The target was a nucleotidyltransferase domain-containing protein from Clostridium.

Target sequence: MFESFENVYLFGSIINEKRTPNDIDLLLIYKDFSSRLLIDLDKISTIFDQLYGFSFDLTVLSEHEEEESSFIIRLNSNYLKLK

Starting nanobody, numbered sequentially along the chain: QVQLQESGGGLVAAGGSLRLSCAASGNTFGIIAMGWYRQAPGKERELVASILGLRNTNYADSVKGRFTISRDNAKNTVYLAMASLKPEDTAVYYCAAQRSGTIRGGKLHEEYVSYWGQGTQVTVSS

Modelled complex:
Amino acid sequence: MFESFENVYLFGSIINEKRTPNDIDLLLIYKDFSSRLLIDLDKISTIFDQLYGFSFDLTVLSEHEEEESSFIIRLNSNYLKLK
Amino acid sequence: QVQLQESGGGLVAAGGSLRLSCAASGNTFGIIAMGWYRQAPGKERELVASILGLRNTNYADSVKGRFTISRDNAKNTVYLAMASLKPEDTAVYYCAAQRSGTIRGGKLHEEYVSYWGQGTQVTVSS
């Protein structure tokens, strides 16, 4: 389900041991935009709709957009790299 | 610099059908979600339907079972097939698109909309 993404990070409250997690935050970074990427988003969304009790949030950025926003740096290492 | 152009609105009798189209042009790279909003006279704009990716759809309760959203990424176009139309569906319908960014709860939220169409009038006569 992550084939279209170069990097995948889990972050937010599910990583924070001091808080009861109530959402799932994924960062999905892509190199090429395509219909395959949109299909993979559909699969990811379907899987997370099955997670009872959690809010599901996706942050989807191109490599260029991530570089411009410094999104990973701003997480201050508070993440788990899944891919 | 994306332009969204709606078409397919008009006057239709209650119980009838219409199909709205919204063609995106310009730099359409990175559009991950699209949808339709509507605004009736004297009411706030409301989400009608959204599509994340190609098949992850969400609908307002008032249109479930009657409206279908679909996306043709090769044409950069989103569609809203409207059936069993009611006078209460009368509104200006706006196409909306979201570029790369955050999608909360698997659906399009107005605050994350990157681009809006000019709107197309749908009028359902009783």

All structures and binding effects described here came from computation rather than measurement.

## Design 1

R55->I + N56->T + G106->K. In CDR2, the R55 backbone hydrogen-bonded to target D42, and N56 to target S45, both on a helix. G106 in CDR3 grazed target F56. The combination was predicted to boost binding and became the working design.

I55 kept its backbone bond and lay against D42, while T56 bonded to D42 through backbone and side chain. K106 reached target F56 and formed a salt bridge with target D49. Either set of added contacts could have outweighed a lost bond between framework N73 and target S35.

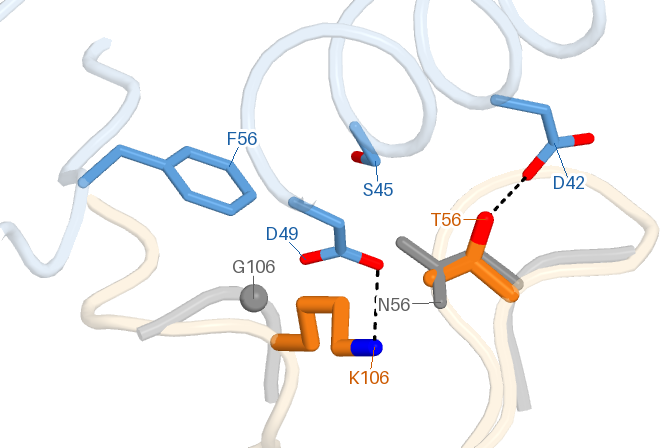
N56->T and G106->K near target D42, S45, D49 and F56, with old side chains gray, new ones orange and target residues blue. Here and below, any dashes link polar atoms that lie close in one sampled model; the discussion ignores those that don't recur across predictions.

## Design 2

G30->D + L54->Y + S100->L. G30 in CDR1 brushed target Y30 and F33, L54 rested on target L38, and S100 in CDR3 hydrogen-bonded to target Y30 and E65. By the model, this design was far less likely to bind.

Y54 kept the leucine's contacts, and D30 only skimmed F33. L100 touched target Y30, F33 and V60, but its side chain could not hydrogen-bond. That loss, and the loss of T56's backbone bond to target D42, plausibly contributed.

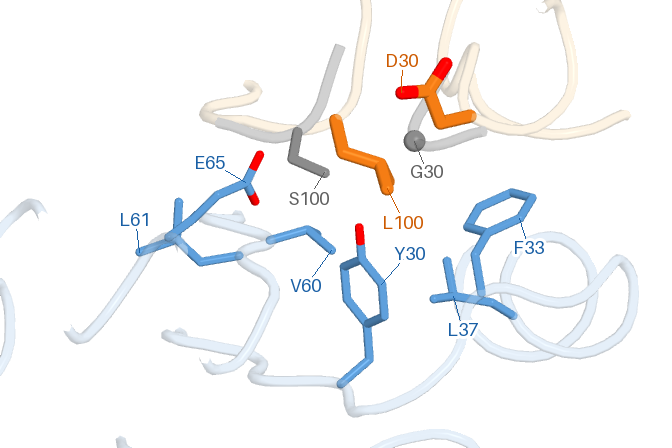
S100->L and G30->D near target Y30, F33, V60 and E65.

## Design 3

G53->V + T102->S + I103->V + K106->G. G53 lay close to target L38 and D42. T102 bonded to target T59, I103 paired backbones with target L58, and K106 met target D49 and F56. Predicted binding diminished sharply.

No reliable complex emerged. Valine may have crowded the helix where glycine had fitted, though no change was isolated.

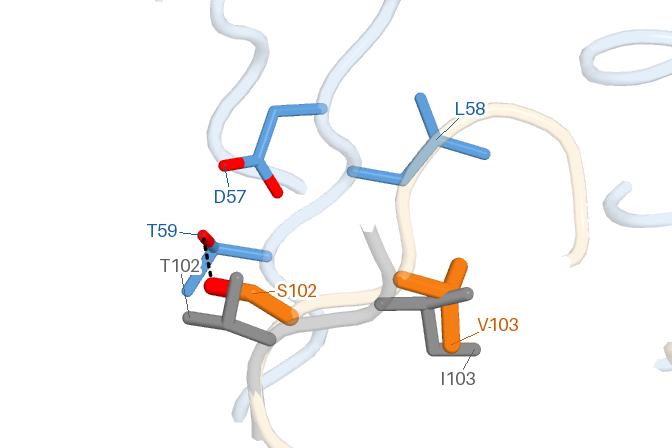
I103->V and T102->S near target D57, L58 and T59.

## Design 4

I32->D + S100->D + I103->T + R104->V. I32 in CDR1 sat against target L41 and V60, S100 bonded to target Y30 and E65, and I103 paired with target L58. R104 lay along target D57, a salt-bridge partner in the starting design. The model made binding much less likely.

The nanobody's placement was uncertain. In the earlier arrangement, D32 would have put charge on a hydrophobic patch and D100 would have faced acidic E65, both probably costly.

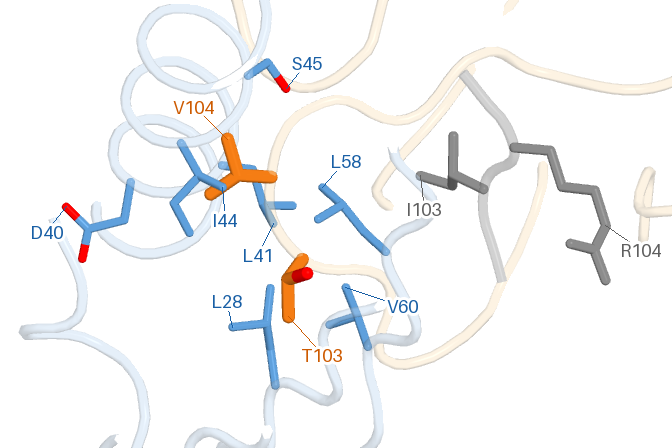
R104->V and I103->T laid onto the earlier design's pose, near target L41, L58 and V60.

## Design 5

L52->I + G101->D. L52 in CDR2 lightly touched target L41, D42, S45 and L58, and G101 paired backbones with target V60. Predicted binding was essentially unchanged, so the working design stayed.

I52 grazed only D42. D101 preserved the V60 pairing, suggesting that this backbone bond did not require glycine.

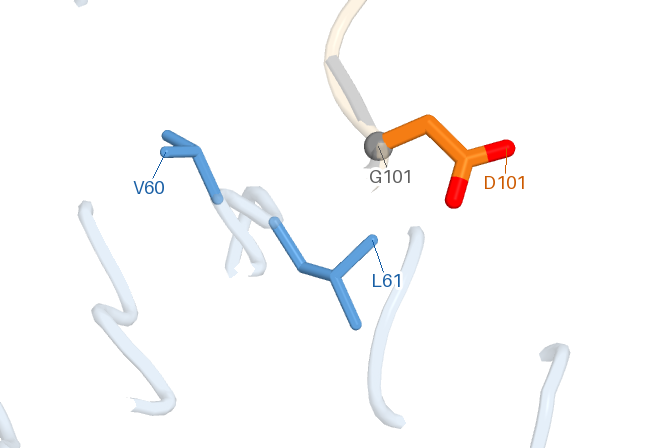
G101->D beside target V60 and L61.

## Design 6

I31->D + R99->V + T102->H + K106->V. I31 skimmed target F33 and L38, and R99 skimmed target E65. T102 bonded to target T59, and K106 to target D49. This design was about as likely to bind, by the model, and was set aside.

D31 stayed peripheral and V99 lost contact. H102 leaned on target D57, and V106 kept only target F56. New packing by binder R71 and I103 may have offset the missing polar bonds, including that from S100 to target Y30.

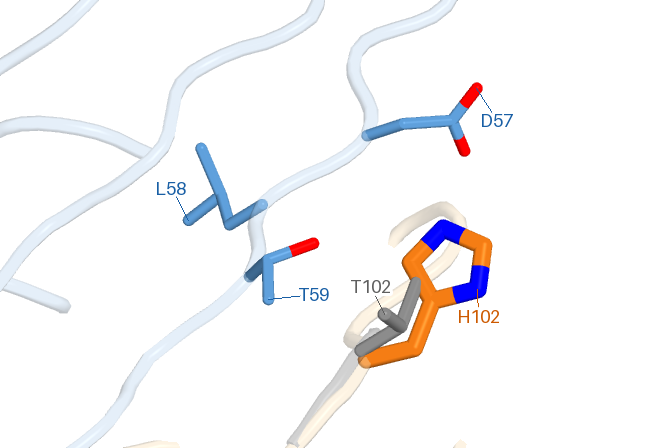
T102->H beside target D57, L58 and T59.

## Design 7

L52->N + L54->I + I55->P + G101->F. L52 bordered the target helix, L54 rested on target L38, the L54 and I55 backbones bonded to target D42, and G101 paired with target V60. These changes were predicted to diminish binding severely.

The model found no dependable pose. Proline lacks a backbone NH to donate to D42, one possible cause among several.

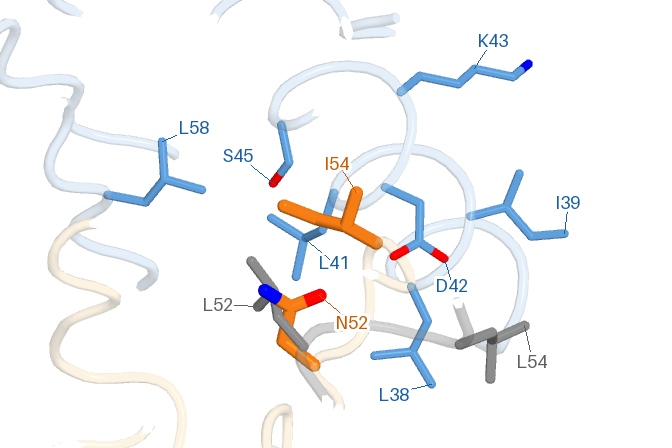
L54->I and L52->N laid onto the earlier design's pose, near target L38, L41, D42 and S45.

## Design 8

G53->I + I55->E + T56->A + I103->L. G53 sat near target L38 and D42, I55 and T56 bonded to D42, and I103 paired with target L58. Binding became far less likely in the model.

No convincing interface formed. Bulk at 53, an acid beside D42 and removal of the T56 hydroxyl could each have disturbed CDR2's hold on the helix.

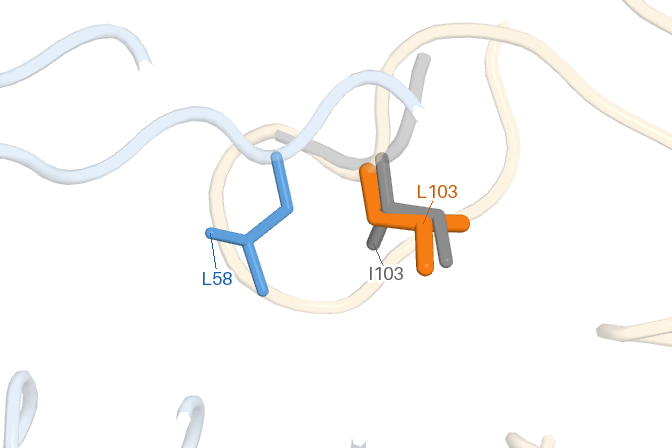
I103->L beside target L58.

## Design 9

I103->V + K106->P. I103 paired backbones with target L58, while K106 contacted target D49 and F56. The pair left predicted binding about level and was not kept.

V103 retained the pairing, whereas P106 lost steady contact. As in design 6, the D49 salt bridge appeared dispensable. Valine's tolerance at 103 also pointed to other changes as the trouble in design 3.

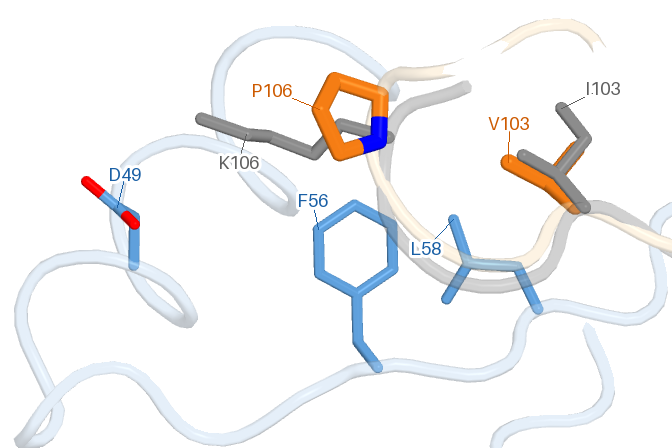
I103->V and K106->P near target D49, F56 and L58.

## Design 10

G53->N + G101->A. G53 just reached target L38 and D42, and G101 paired with target V60. A steep drop in binding was predicted.

The complex could not be modelled with confidence. Since position 101 had accepted aspartate, suspicion fell on 53, where valine, isoleucine and asparagine all accompanied a collapse. That spot probably lacked room for them.

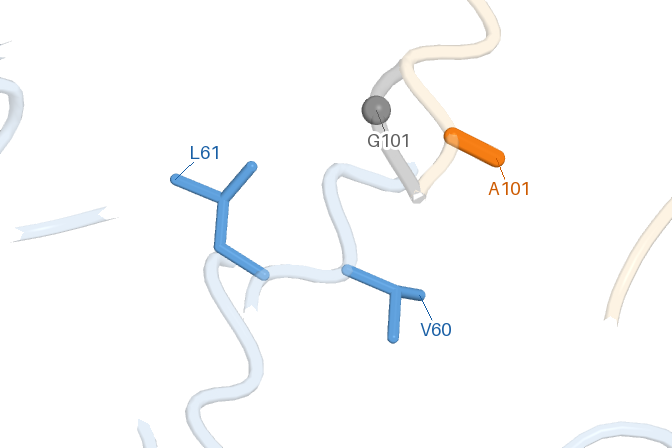
G101->A beside target V60 and L61.

## Design 11

N58->T + S100->N + G105->N + K107->V. Binder N58 and K107 had no lasting target contact. S100 bonded to target Y30 and E65, and the G105 backbone to target F56 and D57. The model rated this design more likely to bind, and it became the working design.

N100 kept serine's hydrogen bonds while fitting against Y30, E65 and target V60. N105 kept its backbone bonds and added contact with target S55. T58 and V107 stayed clear. The asparagines plausibly helped by filling space without sacrificing polar bonds.

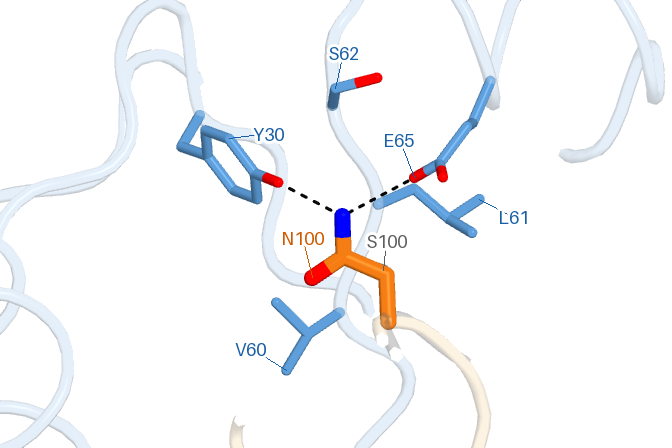
S100->N near target Y30, V60, L61 and E65.

## Design 12

L52->I + N100->F + K106->Y. L52 grazed the target helix, N100 bonded to target Y30 and E65, and K106 formed the salt bridge to target D49. Together, the changes were predicted to diminish binding.

I52 again only brushed target D42. Y106 lay against target S45, D49 and F56, bonding to the helix backbone, but F100 merely touched E65. Given the earlier tolerance at 52 and 106, the lost hydrogen bonds at 100 were the likeliest cause.

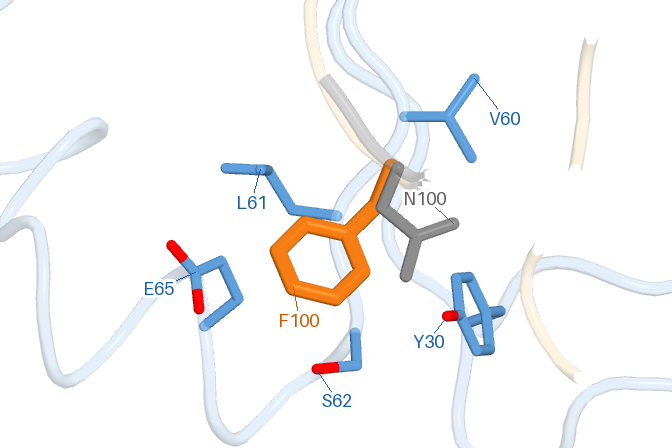
N100->F near target Y30, V60 and E65.

## Design 13

F29->D + I103->V. F29 in CDR1 rested against target F33, and I103 paired with target L58. A boost in binding was predicted, making this the working design.

D29 still touched F33, V103 kept the pairing, and framework N73 gained contact with target L38. These small differences did not clearly explain the gain.

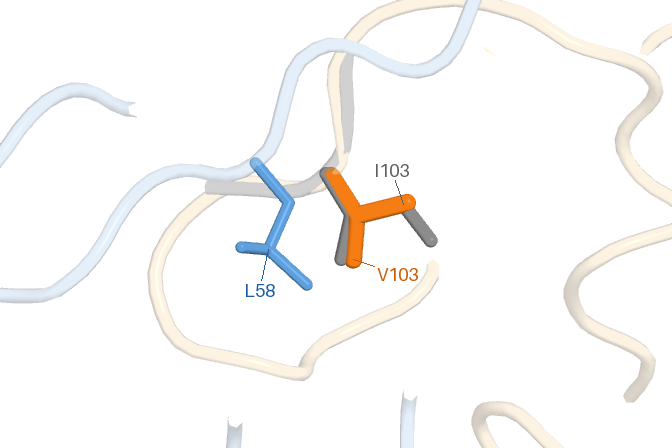
I103->V beside target L58.

## Design 14

A33->S + Y112->D. Neither binder A33 in CDR1 nor Y112 in CDR3 steadily touched the target. The model saw little difference in binding, and the working design stood.

Both replacements also stayed off the interface, which probably explained the indifference.

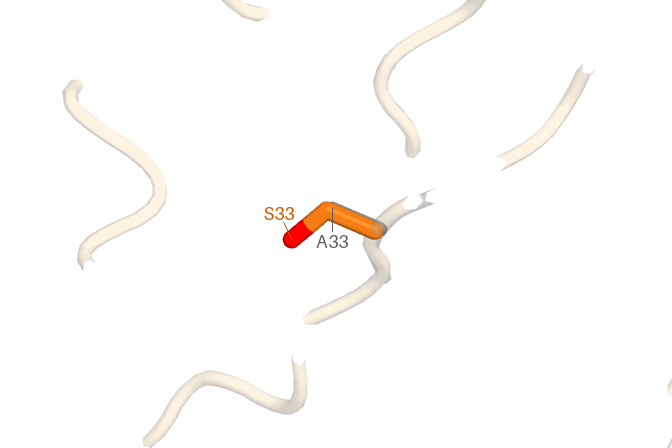
A33->S, with no target residue close enough to draw.

## Design 15

Y112->D + S114->T. Both CDR3 residues lacked stable target contacts. Predicted binding held roughly steady, and neither change was kept.

D112 and T114 found no partners, suggesting that this end of the loop contributed little directly.

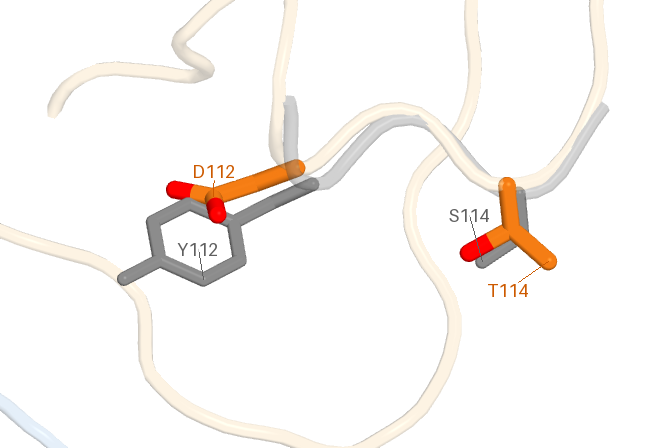
Y112->D and S114->T, with no target residue close enough to draw.

## Design 16

A33->S + R99->K + Y112->D. None of these binder residues had a persistent target contact. By the model, binding was neither more nor less likely, so nothing was carried forward.

The new residues made no steady contacts either. Lysine preserved the charge at 99 but did not engage nearby target E65.

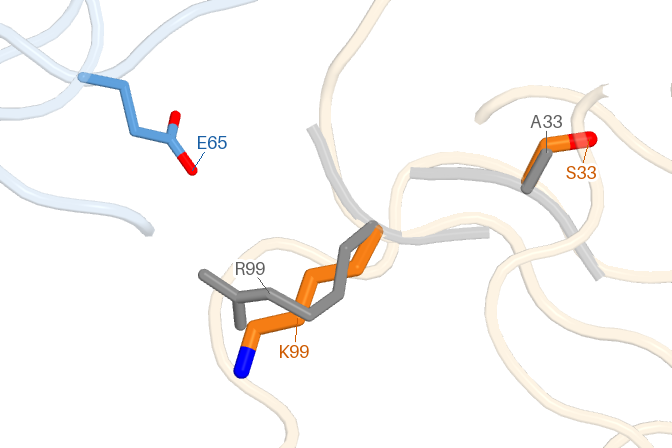
R99->K and A33->S, with target E65 drawn.

## Design 17

D29->E + G30->W + N100->Y. D29 touched target F33, G30 grazed target Y30 and F33, and N100 nestled among target Y30, V60, L61 and E65. The result was less likely to bind, by the model.

W30 settled against F33, while E29 only skimmed it. Y100 bonded to E65 but lost Y30, V60 and L61. As with phenylalanine, the ring seemed to fit this site poorly.

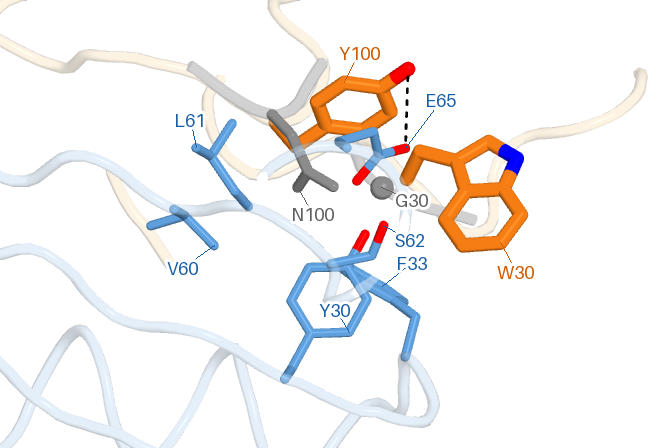
N100->Y and G30->W near target Y30, F33, V60 and E65.

## Design 18

L54->R + I55->P. L54 rested on target L38, and both residues bonded to target D42 through their backbones. The pair was predicted to diminish binding greatly.

R54 and P55 only grazed D42, with the backbone bonds and L38 packing gone. A salt bridge between binder R104 and target D57 did not compensate. Proline's missing NH and the loss of a hydrophobic partner for L38 probably loosened CDR2.

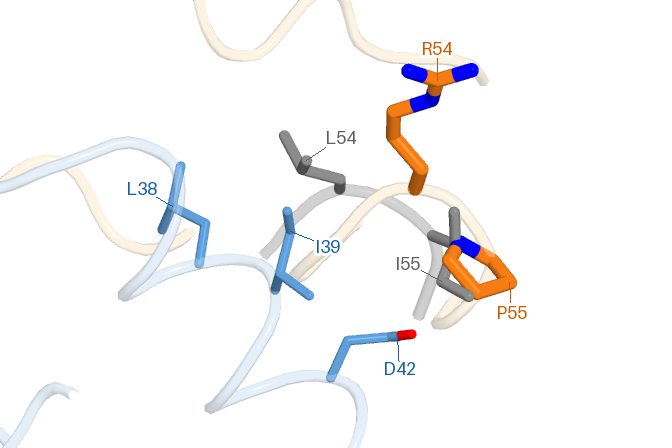
L54->R and I55->P near target L38, I39 and D42.

## What the predictions favored

Design 13 was best overall, with a confidently modelled interface and far better predicted binding than the start. It carried F29->D + R55->I + N56->T + N58->T + S100->N + I103->V + G105->N + K106->K's original introduction, G106->K, and K107->V.

Final sequence: QVQLQESGGGLVAAGGSLRLSCAASGNTDGIIAMGWYRQAPGKERELVASILGLITTTYADSVKGRFTISRDNAKNTVYLAMASLKPEDTAVYYCAAQRNGTVRNKVLHEEYVSYWGQGTQVTVSS

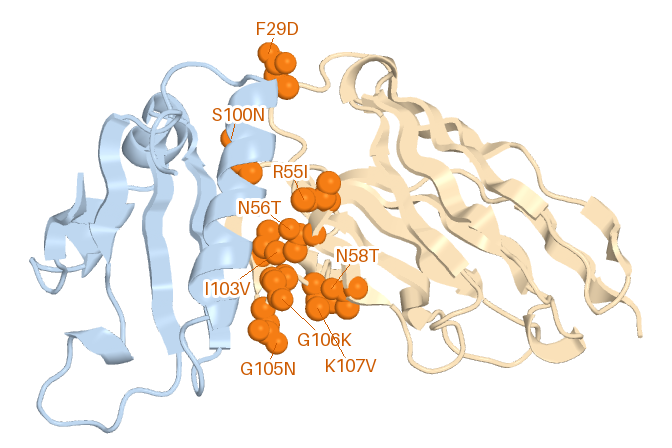
The final complex, with the target pale blue, the binder pale orange and side chains that differ from the start as orange spheres.

The predictions favored a binder that gripped both a strand and a helix. CDR3 positions 101, 103 and 105 paired backbones with target V60, L58 and F56, with some freedom in side chain. Position 100 did best with a compact, neutral hydrogen-bonding residue, particularly asparagine, reaching target Y30 and E65. Lysine at 106 complemented target D49 but appeared optional.

On the helix, the favored arrangement had binder backbones 54 to 56 and the T56 hydroxyl bonding to target D42. Hydrophobic L54 covered target L38, and binder I32 covered target L41 and V60.

The predictions argued against replacing G53, against proline at 55, and against leucine, aromatics or aspartate at 100, and more tentatively against charge at 32 or 54. These preferences remained inferences, because every design combined several changes.